# Designing a minibinder for a DUF1376 protein

The target is a DUF1376 domain-containing protein from Alphaproteobacteria.

Target sequence: MSSKVPCLHFFPSDHIADTLHLSMEAQGCYILILFHTWNNNCRPYKDDDKIVPKLLRITPKKWRKIKEEITPLFDLSEGTFKQKRLEKAWREALQRSEKAREAAKIRHEKRRMYAGRRLADALPKHY

Starting binder sequence: MSVLELRRGDFSMSLRLVSRSRSGDYEYYDMIFRHDGREYRVRLVFRVDEESPREFYINGERKVDLTVLEAFIFLAATILASEVRRRS

Structure prediction before any mutation:
Amino acid sequence: MSSKVPCLHFFPSDHIADTLHLSMEAQGCYILILFHTWNNNCRPYKDDDKIVPKLLRITPKKWRKIKEEITPLFDLSEGTFKQKRLEKAWREALQRSEKAREAAKIRHEKRRMYAGRRLADALPKHY
Amino acid sequence: MSVLELRRGDFSMSLRLVSRSRSGDYEYYDMIFRHDGREYRVRLVFRVDEESPREFYINGERKVDLTVLEAFIFLAATILASEVRRRS
């Protein structure tokens, strides 16, 4: 049985200042780490040079080069790729999901369930 | 028409807005991305009242599980489309 995560509201302005100086591949890797973390219930991935390149589908050699560029964009103090902005977005998305569920309960009547299960697919989802 | 270009040494890319259109509550941004001698047709779909794109297509195929290159294209396309939307 597959589990669903709330939709990530991606706002380019939140990331532009942090990423414009990065190489193309580093920008792609940065975005992918955010997406994978989000789809992992916002649990950050370990800084592990065997696992992360497999997650990103790049070689370990390329990862070591890219890691140097993107490390400053994460909080690695606990050995994981944590990012405060992503965690804030996650909490806000959970709040929106809970408010939608509560509103649907209040409308116990003849109305159909809230159609929130078709929430925005603006960001890639894992299959 | 808007264009985003980057050149560094042997690396180059360009992203060009080809058309924008609207149907109901959705806006469509069609773009051409060029990199390393290859060309990709890119489409982003937004709801008119949302800043985040709802759907992303490369060469007519909806993309959900992205490679590194596709994730970069998504970021670049979203930046370009968002800038065009802001100026309108």

Every structure and binding effect described here is a computed prediction, and none should be taken as an experimental finding.

## Design 1: R8K

Is the R8K variant a poorer binder than the starting sequence, our first working design?

Result: No, it is predicted to be equivalent. On the binder's second-to-none strand of the chain, its first, R8 only grazes the target's H21 and L22, whereas lysine hydrogen-bonds to their backbone. Binder D65 adds a backbone hydrogen bond to target R57, while binder L75 loses target Q27. These differences bring no net gain, so R8 stays.

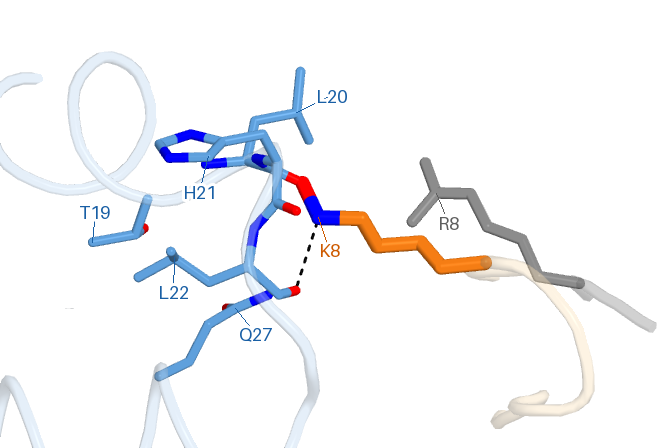
R8K beside target L20, H21 and L22, with the old binder laid onto the new pose, the old side chain gray, the new one orange and target residues blue. These views use one predicted model apiece and draw its polar contacts as dashes; a bond that most other predictions lack is treated as absent in the text.

## Design 2: D65Q

Is D65Q worse at binding the target than the working design?

Result: No, it is expected to bind about as well. The binder's loop residue D65 forms a salt bridge with target R57, and neutral glutamine makes no lasting contact in its place. The bridge seems to be worth little, as is common where water competes for both charges. D65 is kept.

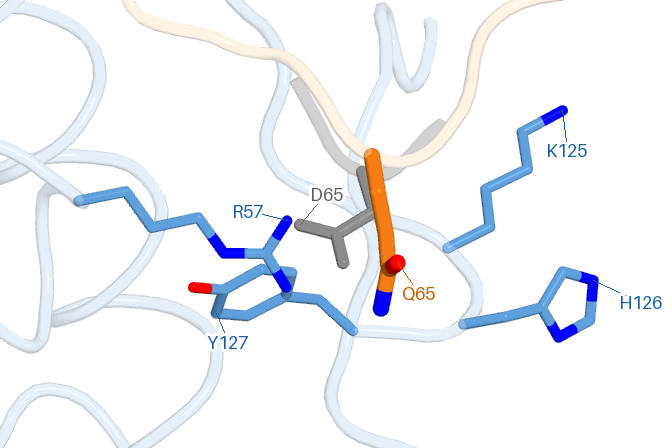
D65Q with target R57, K125, H126 and Y127.

## Design 3: A71G

With A71G, is binding tightened or loosened?

Result: Neither, going by the prediction. In the binder's helix, A71 nestles against target G28, I31 and L32, which glycine hardly reaches. The binder repositions, its L66 meeting target L32 and its D65 making a backbone hydrogen bond to target R57. This may make up for the missing methyl group, but the change is not adopted.

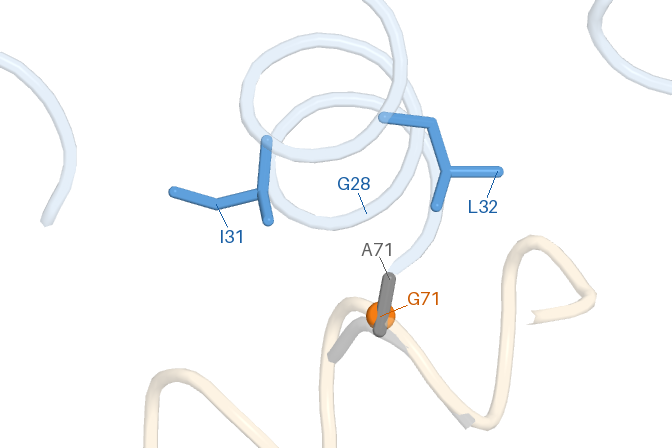
A71G facing target G28, I31 and L32.

## Design 4: R54K

Does R54K make a poorer binder than the working design?

Result: No, the modelled binding is equivalent. Neither arginine nor lysine holds a contact with the target from the binder's fifth strand, and the positive charge is preserved. Binder S52 stops resting against target F10, at no evident cost. We keep R54.

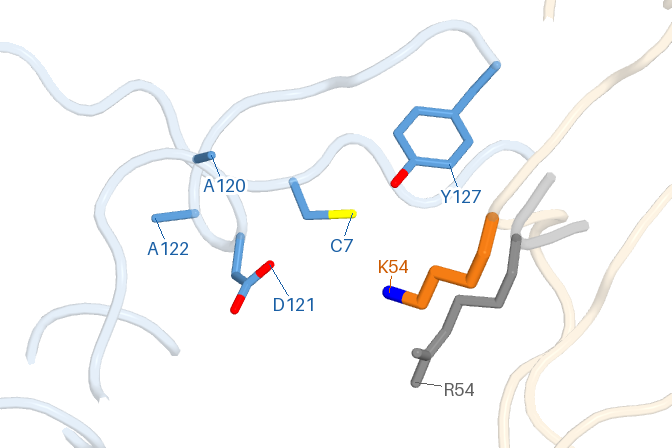
R54K with target C7, A120, D121, A122 and Y127.

## Design 5: A76V

Is the A76V variant worse at binding than the working design?

Result: No, it is predicted to be better. Neither alanine nor valine at this helix position has a stable contact with the target, so the effect appears indirect. The binder settles differently: its R8 now lies against target H21 and hydrogen-bonds to the backbone of target L20, while its S52 leaves target F10. Perhaps the bulkier valine alters how the helix sits within the binder. A76V enters the working design.

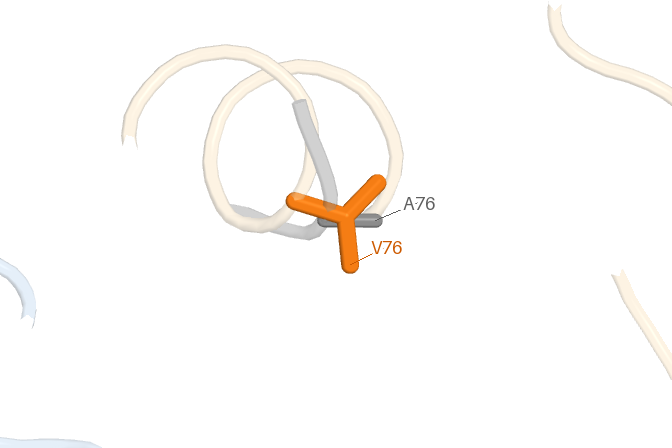
A76V, with no target residue near enough to be drawn.

## Design 6: R8K

With R8K, now alongside V76, does binding tighten or loosen?

Result: Seemingly neither, as modelled. This time binder R8 starts out leaning on target H21 and hydrogen-bonding to the backbone of L20, H21 and L22. Lysine retains only the bond to H21. A flexible, positively charged donor near this target loop may be enough, however its bonds are arranged. R8 remains.

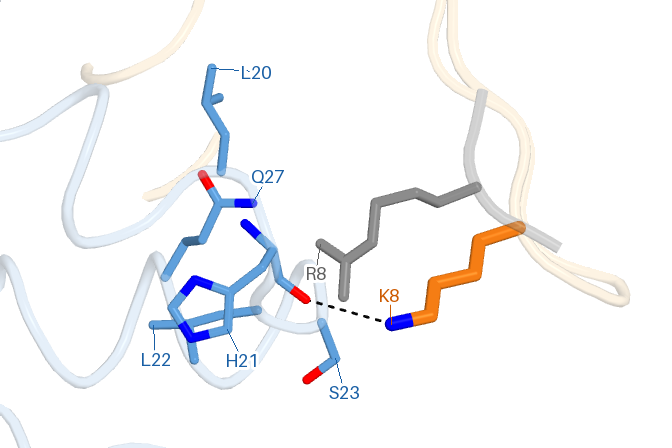
R8K beside target L20, H21, L22, S23 and Q27.

## Design 7: I79F

Is the I79F variant a poorer binder than the working design?

Result: No, it is computed to be a better one. Further along the binder's helix, I79 touches target P12 and I16. Phenylalanine touches only I16, but binder L75 now reaches both P12 and I16. The ring plausibly helps the two binder residues cover this nonpolar patch together, so the benefit may lie partly with its neighbour. I79F is carried forward.

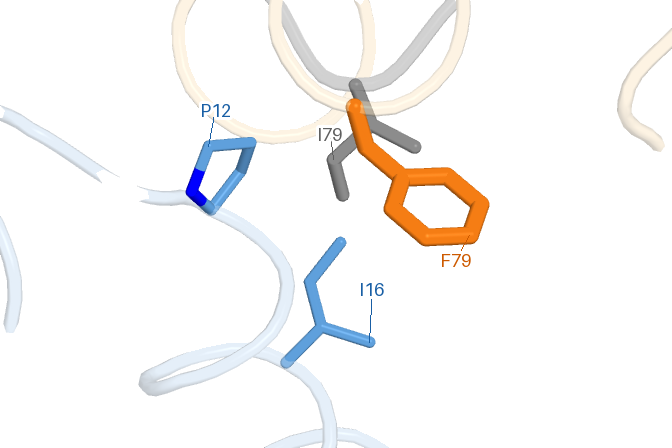
I79F next to target P12 and I16.

## Design 8: L66A

Is L66A worse at binding the target than the working design?

Result: Yes, it is predicted to be worse. From a binder loop, L66 rests against target F35 and makes a backbone hydrogen bond to target R57. Alanine keeps the bond but falls short of the ring. The likely cost is the loss of a sizeable hydrophobic side chain here, and L66 stays.

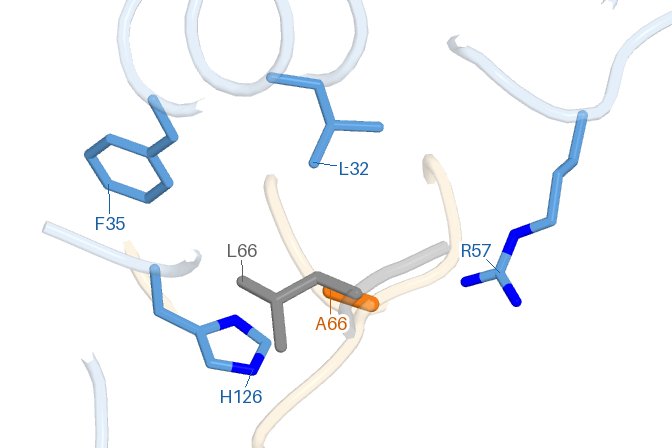
L66A with target L32, F35, R57 and H126.

## Design 9: R54Y

Does R54Y tighten binding or loosen it?

Result: Neither, by the look of the prediction. Tyrosine, like arginine and lysine before it, finds no lasting partner on the target from this strand. Binder F79 picks up target S13 without apparent benefit. Position 54 seems to accept either a charge or a ring, and the working design is unchanged.

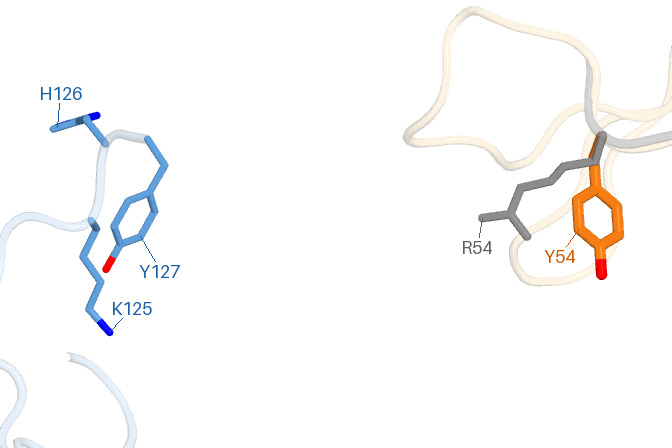
R54Y near target K125, H126 and Y127.

## Design 10: F11H

Is the F11H variant a poorer binder than the working design?

Result: Yes, a poorer one in the model. F11, on the binder's second strand, presses against target M24, and histidine fails to hold that contact. Methionine pairs well with nonpolar aromatic rings, so a smaller, more polar ring is probably a weaker partner. The binder keeps F11.

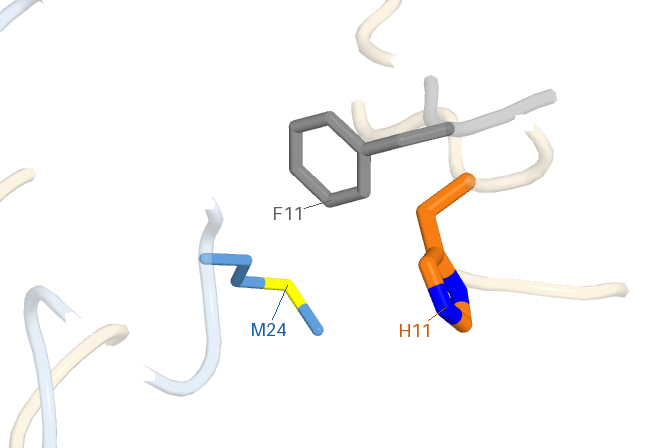
F11H beside target M24.

## Design 11: R8Y

Is R8Y worse at binding than the working design?

Result: Yes, it is predicted to be far worse. Binder R8 lies along target H21 and hydrogen-bonds to the backbone of L20 and L22; tyrosine bonds to target Q27 instead. The binder moves, its L66 losing target F35 and its A71 losing target I31, although its F79 gains target S13. Since lysine is tolerated, the rigid, uncharged ring presumably suits this loop poorly and disturbs distant packing. R8 is retained.

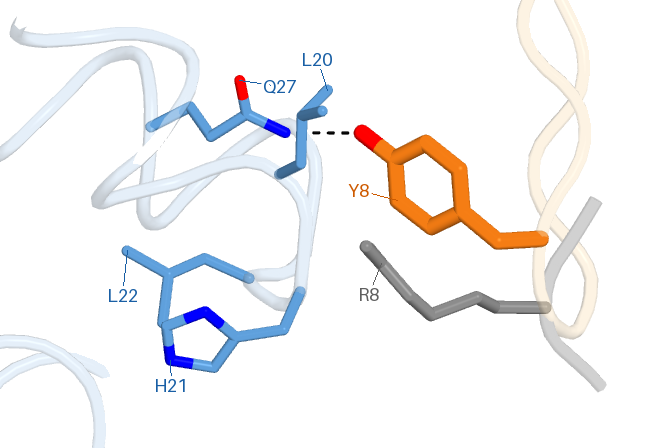
R8Y with target L20, H21, L22 and Q27.

## Design 12: F74Q

With F74Q, is binding tightened or loosened?

Result: Greatly loosened, according to the prediction. F74 extends from the binder's helix to target F10 and F35, forming an aromatic cluster. With glutamine, the binder cannot be placed reliably, so we have no new contacts to interpret. A polar amide is probably a poor substitute among these rings. F74 stays.

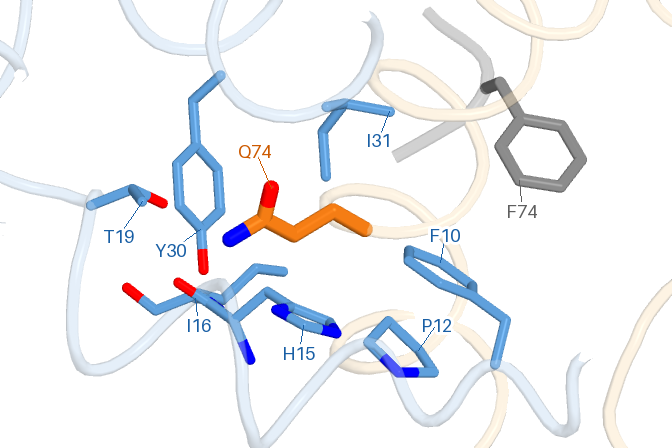
F74Q, laid onto the earlier design's pose, with target residues including F10, P12 and I31.

## Design 13: F79L

Does F79L give a poorer binder than the working design?

Result: Yes, it is expected to be poorer. Leucine touches target P12 as well as the I16 that phenylalanine meets, yet binder L75 loses its hold on I16. Both leucine and isoleucine thus trail phenylalanine at this helix position, suggesting that ring size or shape matters beyond hydrophobicity alone. F79 is kept.

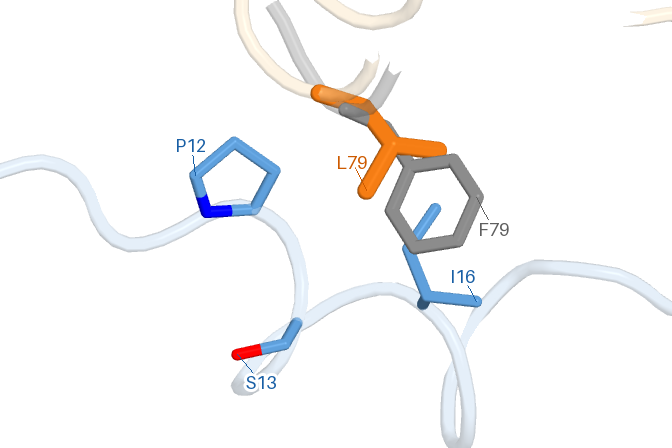
F79L beside target P12, S13 and I16.

## Design 14: H35F

Is the H35F variant worse at binding than the working design?

Result: Yes, far worse in the computation. H35, on the binder's third strand, sits against target M24, and with phenylalanine no dependable binding arrangement emerges. The contacts do not explain this, since phenylalanine suits the same methionine from binder position 11. Histidine's smaller size or polar nitrogens may be needed here, and it remains.

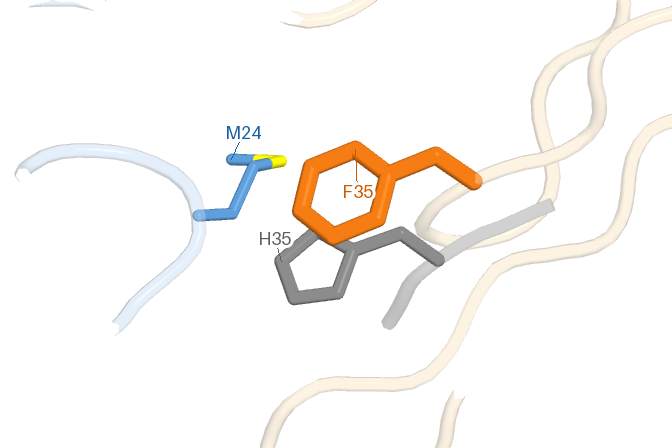
H35F next to target M24.

## Design 15: L75Y

Does L75Y tighten binding or loosen it?

Result: It tightens it, as predicted by the model. From the binder's helix, L75 touches target F10, P12, I16 and I31. Tyrosine keeps these, extends to H15 and Q27, and hydrogen-bonds to T19 and the backbone of H15 and I16. The site seems to suit a nonpolar ring with a polar tip.

As the binder adjusts, its L6 meets target L20, while its L66 loses target F35 and its T78 loses target F10. L75Y joins the working design.

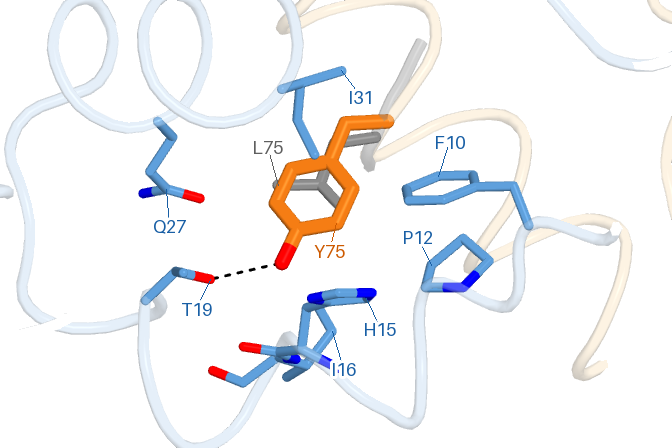
L75Y among target F10, P12, H15, I16, T19, Q27 and I31.

## Design 16: V68L

Is the V68L variant a poorer binder than the working design?

Result: Yes, it is predicted to be much poorer. Early in the binder's helix, V68 fits against target E25, G28 and C29. Leucine keeps E25 and C29 and reaches target I58, but loses G28, and binder L66 loses its backbone hydrogen bond to target R57. Glycine lets a partner helix come very close, and a longer side chain may spoil that approach. V68 stays.

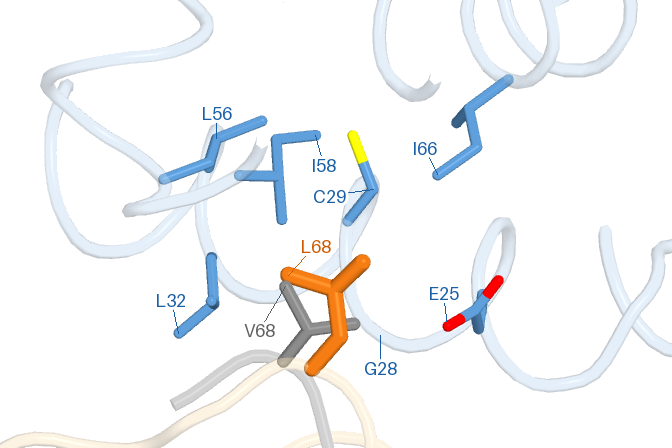
V68L with target residues including E25, G28, C29 and I58.

## Design 17: L66M

Is L66M worse at binding the target than the working design?

Result: No, the modelled binding is equivalent. By now, binder L66 contributes only its backbone hydrogen bond to target R57. With methionine, the binder shifts, giving up that bond and regaining target F35. Unlike alanine, methionine preserves the loop's hydrophobic bulk, which may be why it is tolerated. We keep L66.

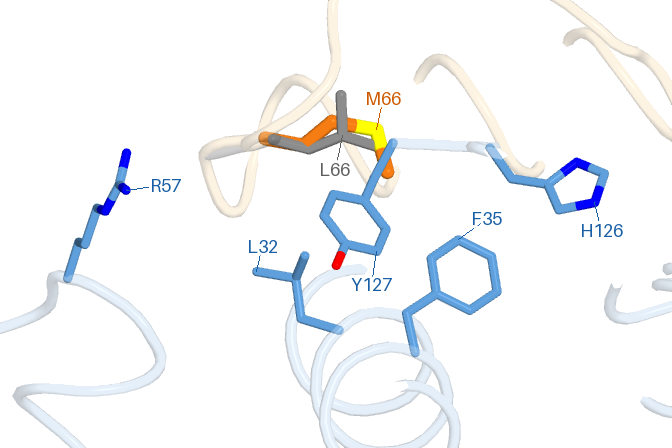
L66M with target L32, F35, R57, H126 and Y127.

## Design 18: V68R

With V68R, is binding tightened or loosened?

Result: Sharply loosened, by the look of the prediction. Valine's snug fit against target E25, G28 and C29 gives way to a complex too uncertain to read. Arginine could in principle pair with E25, but, as with leucine, there is probably too little room between the helices. The change is dropped.

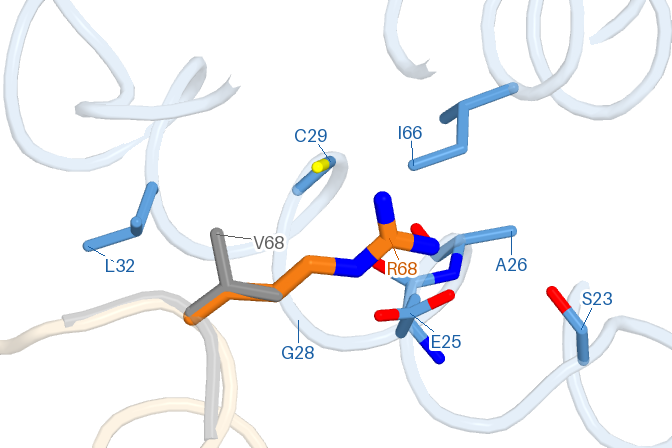
V68R, laid onto the earlier design's pose, with target residues including E25, G28, C29 and L32.

## The final design

Design 15 is the best overall, carrying L75Y, A76V and I79F. It is predicted to bind far better than the starting sequence, with a confidently modelled interface.

Final binder sequence: MSVLELRRGDFSMSLRLVSRSRSGDYEYYDMIFRHDGREYRVRLVFRVDEESPREFYINGERKVDLTVLEAFIFYVATFLASEVRRRS

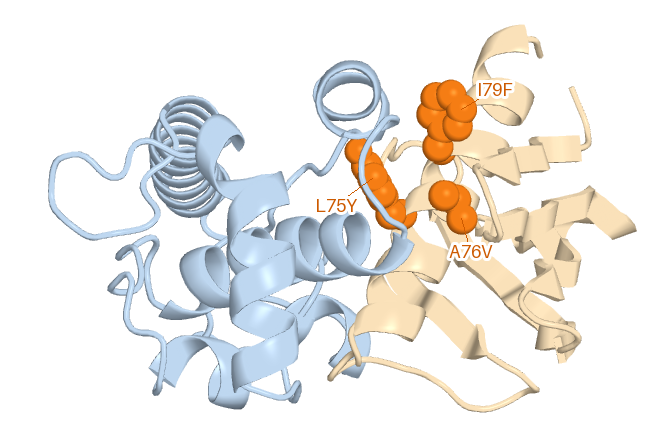
The whole final complex, with the target pale blue, the binder pale orange and side chains that differ from the start as orange spheres.

## What this target wants from a binder

The predictions favor a binder helix that is compact at one end and aromatic further along. Binder V68 fits closely against target G28 and C29, while F74 meets target F10 and F35. Y75 combines nonpolar packing with hydrogen bonds around target H15, I16 and T19, and F79 covers target P12 and I16. Valine at 76 appears to help indirectly.

Around the helix, they favor binder F11 and H35 against target M24, arginine or lysine at 8 beside the target's H21 loop, and leucine or methionine at 66. The changes tried at binder positions 54, 65 and 71 make little predicted difference.

They argue most strongly against longer side chains at 68, glutamine at 74, tyrosine at 8 and phenylalanine at 35. Alanine at 66, histidine at 11 and an aliphatic residue in place of the ring at 79 are also expected to weaken binding.